Nanobody variants against a blue-light sensor

The target is the FAD-dependent sensor of blue light from Leeuwenhoekiella aequorea.

Target sequence: MIYTLTYVSTAVNLFDNTEINSVLNAVKEQNKVLNISGFLVYKEGTYLQLLEGDKEVVSKLYEKIRSDERHKNVLTLQQSQVSQRVFDDYESGFLVPNNTNLIFDLNSYLKYLRLLEDKEVNQIITIVESIYSKM

Starting nanobody, numbered sequentially like the target: QVQLVESGGGLVQPGGSLRLSCAASGFLLSTARLYWVRQAPGKGPEWLSHMGSGDGSTKYTDSVKGRFTISRDNAKNTLYLQMNSLKPDDTAVYYCVASFIFAPGLDYWGQGTQVTVSS

The predicted pose of the binder on its target:
């Protein structure tokens, strides 16, 4: 069983594109070590992150993330267990939506995932899409 | 890739001063929480000081408060530790450490610089 968790938060410090890429790369390196898949999207002071992995690993990571003073207004959007990973690749790819250096096209990937026709996956995707569209 | 390289260590007399440098590459120092940590022979690591990301707020452990000052130069992407009134007990390998938001389980360490305070 795979634990999946999605949250949104407000950055305390606004970052430009160069600064946020550094943060995204460090997060990608950690999540590979922890066998965590998902994504982190940043736009104009808002973070949206999905974490998938072992329940204990993800839960411990999220406890530390929630208490970190470098962001605020952390809101858990969903948490559930699924039979398999939704985001099973990756380099734990992350989006920076407002430039030509996008590493990962979240919208296209979400459309691909809907083709798998998994009820649990589709519920998660619906939540992600509703938040991402407001960003 | 995240890399941290310390320098500025050496041999100094008690009461002397040193300034350690930590050159960062692969990330901007302003995006990380930054620490100075030392490890004396046969002892565990001692976390001396840290600087918050963004605002640069600082904290110090009691053993170095008032004697050591952490600072950074964002233009040079370099962290500093100014060490004054050095004592033999300050003899150790000194490391800089970076911690990122969302990645609290994976600290990035430099290779360390030796500081020796001899009477």

Nothing here is measured; all structures and effects on binding are a model's predictions.

1. Ser99Arg + Phe102Tyr. Predicted binding is much weaker than for the starting design, which remains the template. In the template's CDR3, Ser99 makes a backbone hydrogen bond with target Arg70, and Phe102 sits among target Val27, Leu40, Tyr47 and Ile65. The variant cannot be placed reliably. A positive charge beside an arginine and a hydroxyl in a greasy pocket are both plausible costs.

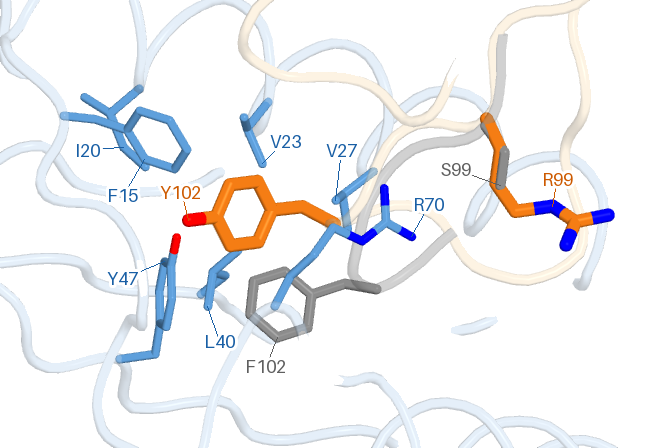
Phe102Tyr and Ser99Arg overlaid on the template's pose near target Val27, Leu40, Tyr47 and Arg70, with old side chains gray, new ones orange and target residues blue. In every panel, a dashed line is a polar contact in that particular model; the description keeps to bonds found in a majority of the models.

2. Ser30Arg + Gly54Glu + Ser99Gly + Pro104Leu. This variant is predicted to bind far worse, and its position on the target is uncertain. Binder Ser30 and Gly54 only graze the target, whereas Pro104 rests on target Leu61 and Lys64. Removing a proline and adding a glycine may loosen CDR3, though no replacement is isolated.

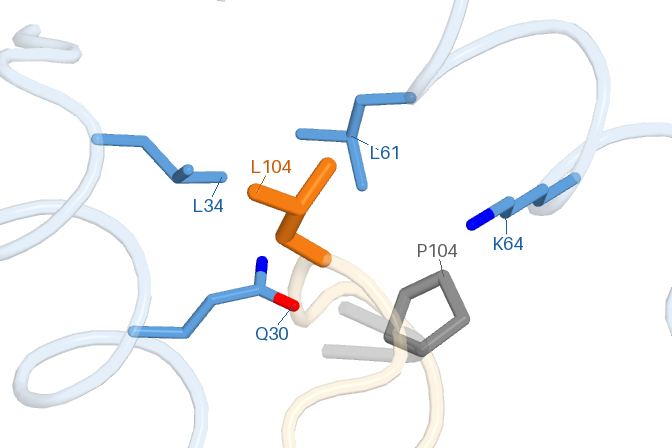
Pro104Leu overlaid on the template's pose beside target Leu61 and Lys64.

3. Leu28Ile + Ile101Val. Predicted affinity decreases. Leu28 in CDR1 lies against target Thr18 and Glu19, and Ile101 in CDR3 against target Asp68, Arg70 and His71. The shorter valine may fill its space less well, but there is no dependable model of the new contacts.

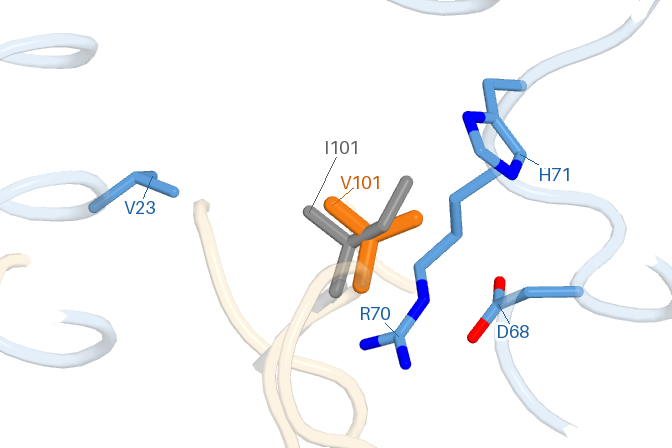
Ile101Val with target Val23, Asp68, Arg70 and His71.

4. Phe27Gln + Arg33Tyr + Ile101Trp + Ala103His. A much weaker binder is expected, with no settled binding geometry. The set removes the salt bridge from binder Arg33 to target Glu69. It also enlarges Ile101, beside target Arg70, and Ala103, beside target Gln30, so crowding around CDR3 is another possible cause.

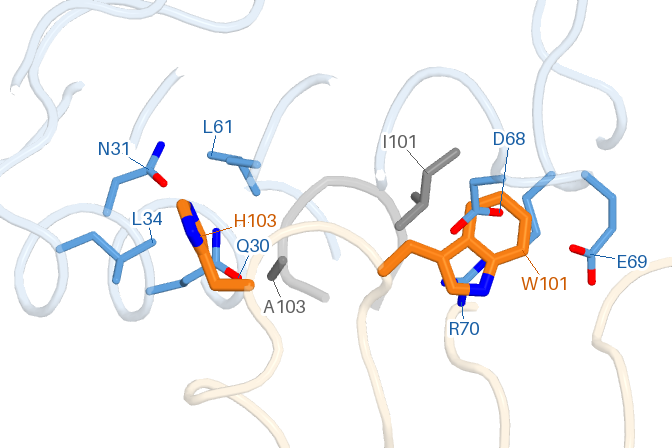
Ile101Trp and Ala103His overlaid on the template's pose near target Gln30, Asp68 and Arg70.

5. Thr31Leu + Ser53Tyr. The pair is predicted to be harmful. Thr31 in CDR1 fits against target Phe15, Glu19 and Val23, while Ser53 in CDR2 brushes target Asn13 and Arg70. Either larger side chain might be hard to accommodate, although the modelled complex is too uncertain to show this.

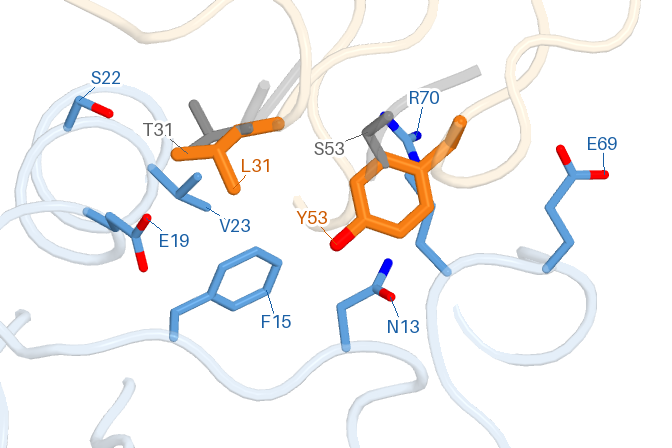
Thr31Leu and Ser53Tyr with target Asn13, Phe15, Glu19, Val23 and Arg70.

6. Thr31Arg + Phe100Tyr. Predicted affinity drops sharply, and no trustworthy arrangement emerges. Arginine would bring a long, charged chain to where Thr31 meets target Phe15 and Val23. Tyrosine adds a hydroxyl to the CDR3 ring lying on target Ala26. The first looks the greater mismatch, but their effects cannot be separated.

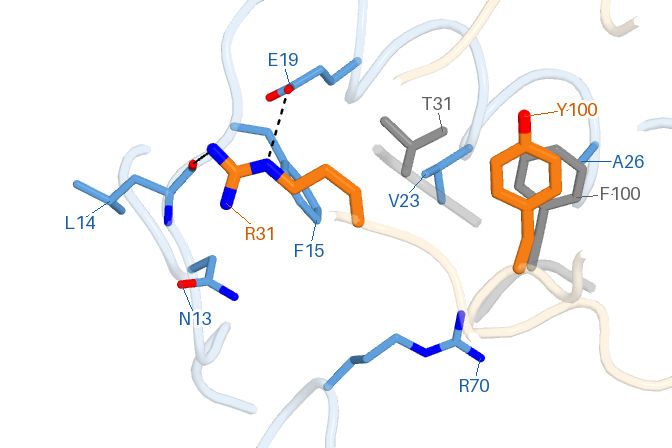
Thr31Arg and Phe100Tyr with target Phe15, Val23 and Ala26.

7. Thr31Val + Arg33Asp. Predicted binding is stronger, and this variant becomes the template. Val31 keeps threonine's contacts with target Phe15, Glu19 and Val23, offering a similar shape without the hydroxyl. Binder Arg33 paired with target Glu69 but sat close to the like charge of target Arg70; Asp33 gives up that pairing and lies against Arg70. Binder Ser99 gains a hydrogen bond to the same arginine, while Ile101 loses touch with target Asp68. Relieved repulsion and a better nonpolar match may both contribute.

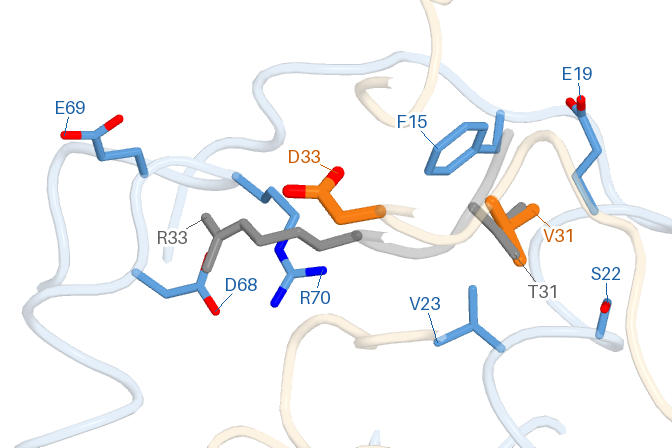
Thr31Val and Arg33Asp with target Phe15, Val23, Glu69 and Arg70.

8. Ser30Met + Asp33Val + Ser53Ala + Tyr108Asn. The variant is predicted to bind much worse. In the template, Ser30, Ser53 and Tyr108 hydrogen-bond to target Glu19, Asn13 and Glu29, respectively, and Asp33 meets target Arg70. The new contacts are unresolved, but stripping or shortening these polar side chains probably disrupts those pairings.

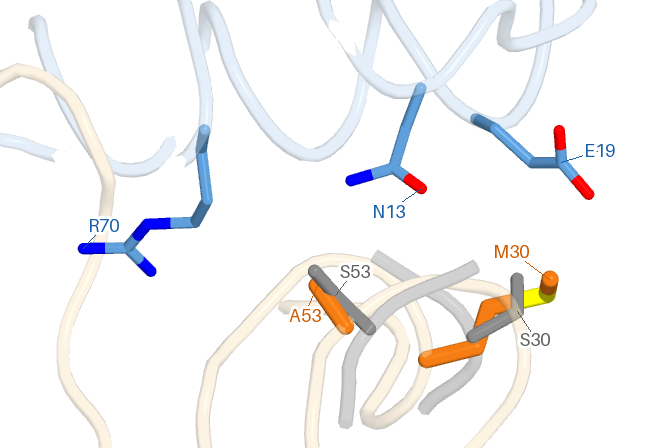
Ser53Ala and Ser30Met with target Asn13, Glu19 and Arg70.

9. Phe100Arg + Phe102Trp. Predicted affinity falls steeply, leaving the binder's placement in doubt. Phe100 covers target Ala26 and makes a backbone hydrogen bond with target Arg70, which another arginine could repel. Phe102 is enclosed by target Tyr7, Val27, Leu40, Tyr47, Ile65 and His71, a pocket that may be too tight for tryptophan.

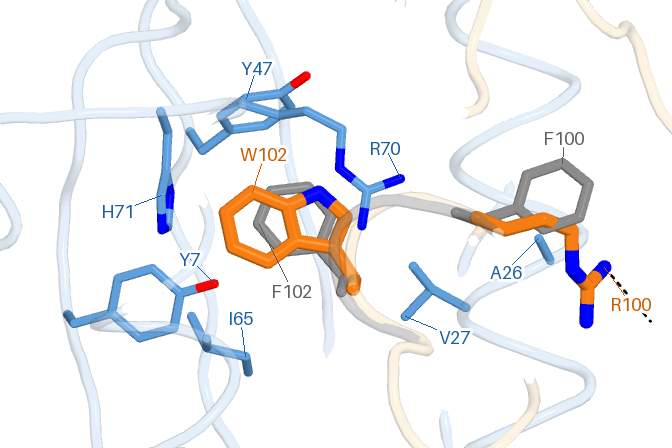
Phe102Trp and Phe100Arg with target Tyr7, Ala26, Val27, Tyr47 and Arg70.

10. Val31Met + Phe102Trp. This is expected to be a far weaker binder, and it yields no reliable complex. Both replacements stay hydrophobic but grow, one against target Phe15 and Val23, the other in the pocket lined by target Leu40 and Tyr47. Shape therefore seems to matter at one or both sites.

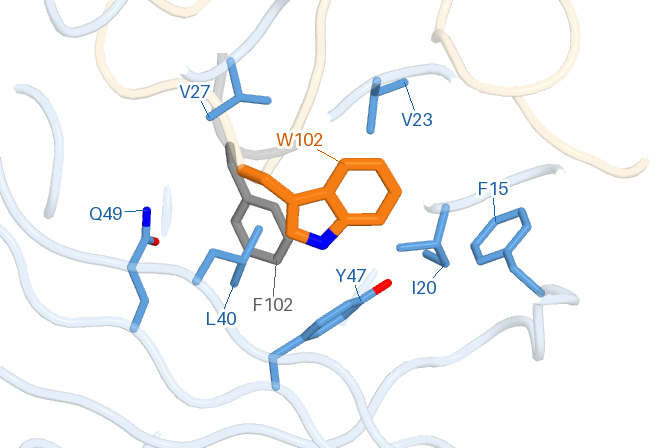
Phe102Trp with target Val23, Val27, Leu40, Tyr47 and Gln49.

11. Ser30Glu + Ser99Trp + Pro104Asn + Tyr108Arg. The combination is predicted to be very harmful. Glutamate would put a negative charge beside target Glu19, the hydrogen-bond partner of Ser30. Tryptophan adds bulk near target Arg70, asparagine replaces the proline on target Leu61, Lys64 and Ile65, and the tyrosine bonded to target Glu29 disappears. Without a credible structure, the cause stays open.

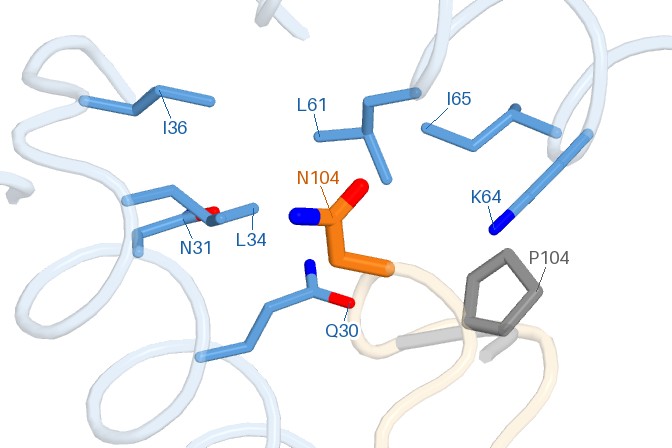
Pro104Asn overlaid on the template's pose near target Leu61, Lys64 and Ile65.

12. Leu28Ile + Gly105Glu. Predicted affinity increases greatly, and both replacements enter the template. Ile28 keeps leucine's contacts with target Thr18, Glu19 and Ser22. In CDR3, Gly105 hardly reached target Lys64; Glu105 forms a salt bridge with it, lies along target Gln30 and Leu34, and makes a backbone hydrogen bond with that glutamine. Binder Leu106 and Tyr108 gain packing against target Glu29, while Ser99 loses a hydrogen bond to target Arg70. The new contacts cluster around the glutamate, though it is not tested alone.

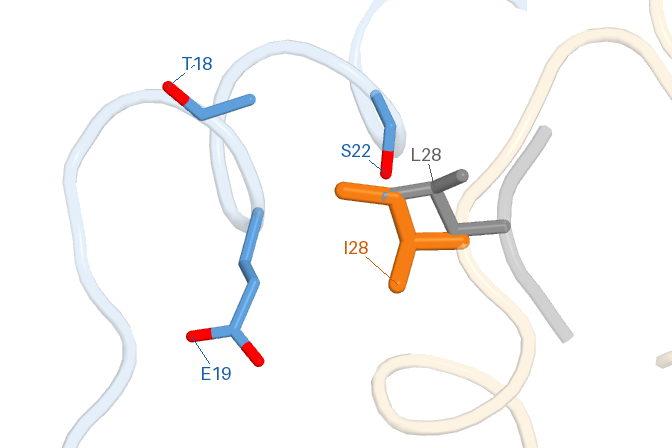
Leu28Ile with target Thr18, Glu19 and Ser22.

13. Ser30Arg + Leu34Met + Asp55Ser + Phe100His. The variant is predicted to bind better and becomes the template. Arg30 turns serine's hydrogen bond with target Glu19 into a salt bridge and leans on target Phe15. His100 retains contact with target Ala26 and the backbone bond with target Arg70, but loses target Val23; binder Tyr108 also parts from Ala26. Binder Met34 has no persistent target contact, and Ser55 only skims target Asn13, like the residues they replace. The added charge pair is a plausible but unproven explanation. Ser30Arg also appears in variant 2, so a losing set need not rule out each member.

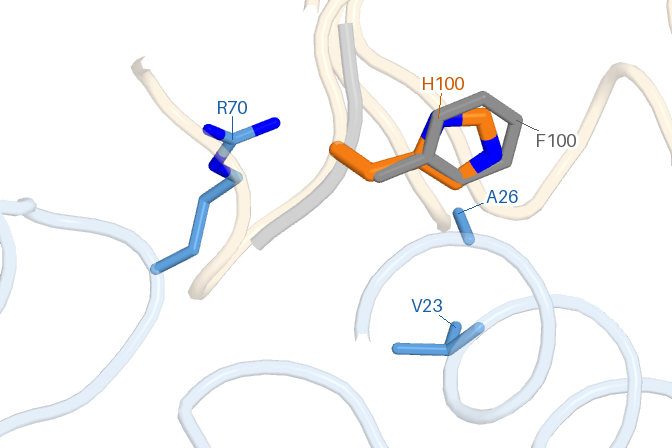
Phe100His with target Val23, Ala26 and Arg70.

14. Phe27Tyr + Ser53Asn. Predicted binding is much weaker. Tyr27 in CDR1 settles against target Ser22, which phenylalanine scarcely reached. Asn53 keeps a hydrogen bond to target Asn13 and adds contact with target Phe15 and Arg70, but loses the backbone bond with Asn13. Binder Ile101 regains target Asp68, and Glu105 loses target Leu34. These mixed changes do not explain so large a decline.

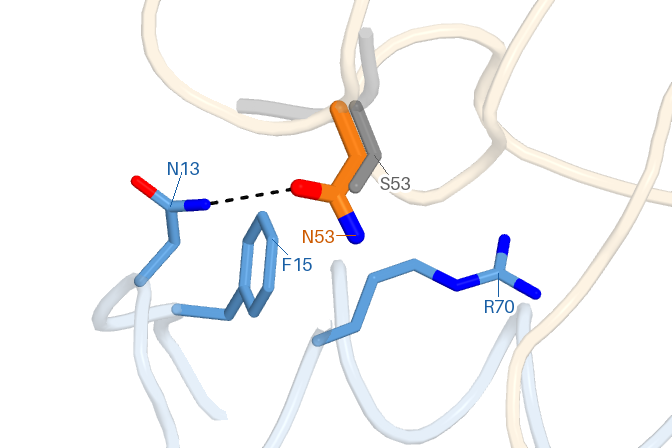
Ser53Asn with target Asn13, Phe15 and Arg70.

15. His100Trp + Glu105Gln. Predicted affinity decreases greatly. Trp100 makes the same contacts as histidine. Gln105 keeps the backbone bond with target Gln30 but loses the salt bridge to target Lys64 and the packing on target Gln30, Leu34 and Lys64. Binder Tyr108 also stops resting against target Glu29. This suggests that the negative charge matters, although tryptophan's bulk may contribute.

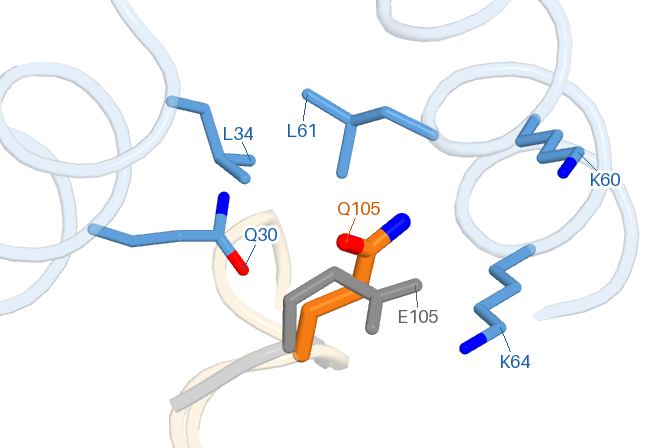
Glu105Gln with target Gln30, Leu34 and Lys64.

16. Ile101Glu + Glu105Arg. A weaker binder is expected. Glu101 still touches target Arg70, but loses target His71 and brings its charge close to the like charge of target Asp68. Arg105 preserves glutamate's packing and backbone bond, yet cannot form the salt bridge with target Lys64. Both charges appear poorly matched to their neighbours.

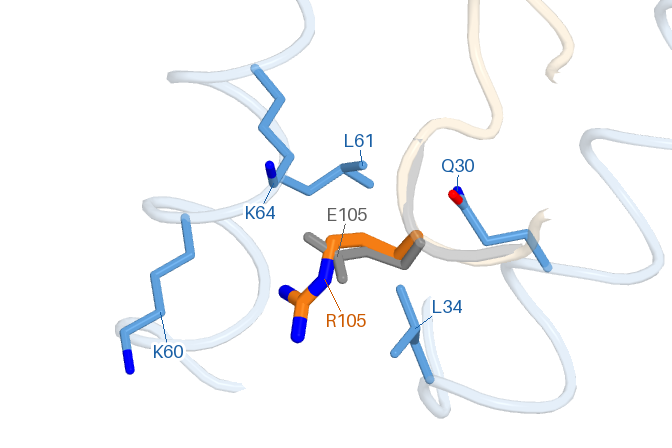
Glu105Arg with target Gln30, Leu34, Lys60 and Lys64.

17. Asp33Ile + Ser55Lys. The variant is predicted to bind worse, so the template is kept. Asp33 by now forms a salt bridge with target Arg70; Ile33 touches that arginine but cannot pair with its charge. Lys55, like serine, has only glancing contact with target Asn13. The lost salt bridge seems the likelier cause, though the added positive charge could also count.

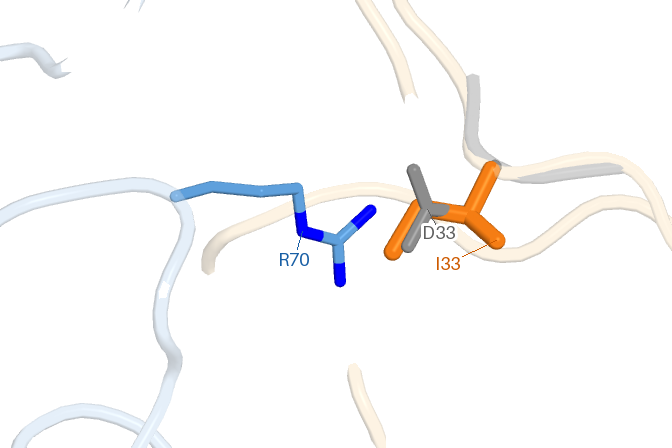
Asp33Ile with target Arg70.

The best design overall is variant 13, which is predicted to bind far better than the starting nanobody and has a confidently modelled interface. It carries Leu28Ile + Ser30Arg + Thr31Val + Arg33Asp + Leu34Met + Asp55Ser + Phe100His + Gly105Glu.

Final sequence: QVQLVESGGGLVQPGGSLRLSCAASGFILRVADMYWVRQAPGKGPEWLSHMGSGSGSTKYTDSVKGRFTISRDNAKNTLYLQMNSLKPDDTAVYYCVASHIFAPELDYWGQGTQVTVSS

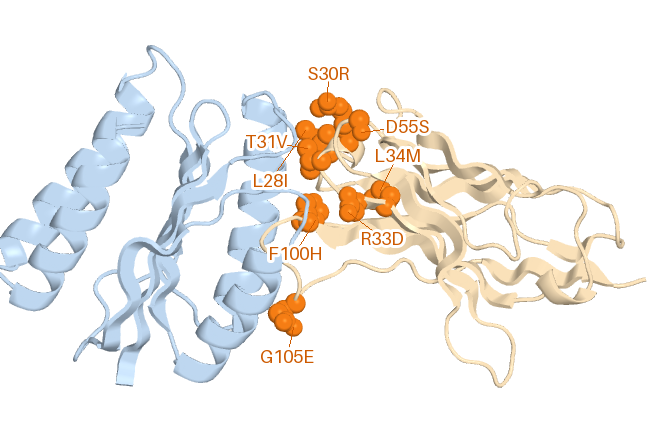
The whole final complex, with the target pale blue, the binder pale orange and side chains that differ from the start as orange spheres.

The predictions favor a binder that keeps the hydrophobic centre of CDR3. Phe102 occupies the pocket of target Val27, Leu40, Tyr47, Ile65 and His71. Around it, Ile101 meets target Arg70 and His71, the small Ala103 meets target Val27 and Gln30, and Pro104 meets target Leu61 and Lys64. Histidine or phenylalanine serves at binder position 100, over target Ala26. In CDR1, the favored nonpolar residues are a compact Val31 against target Phe15 and Val23, and Ile28 along target Thr18, Glu19 and Ser22.

Around this centre, the predictions favor complementary charges: binder Arg30 with target Glu19, binder Asp33 with target Arg70, and binder Glu105 with target Lys64. They also favor keeping the hydrogen bonds from binder Ser53 to target Asn13 and from binder Tyr108 to target Glu29.

Predicted binding is weaker in variants that enlarge binder Phe102, put long side chains at 31, replace Ser53, Ser99, Ile101 or Pro104, or remove the acid at 33 or 105. Every variant combines replacements, so these preferences for individual positions remain inferences.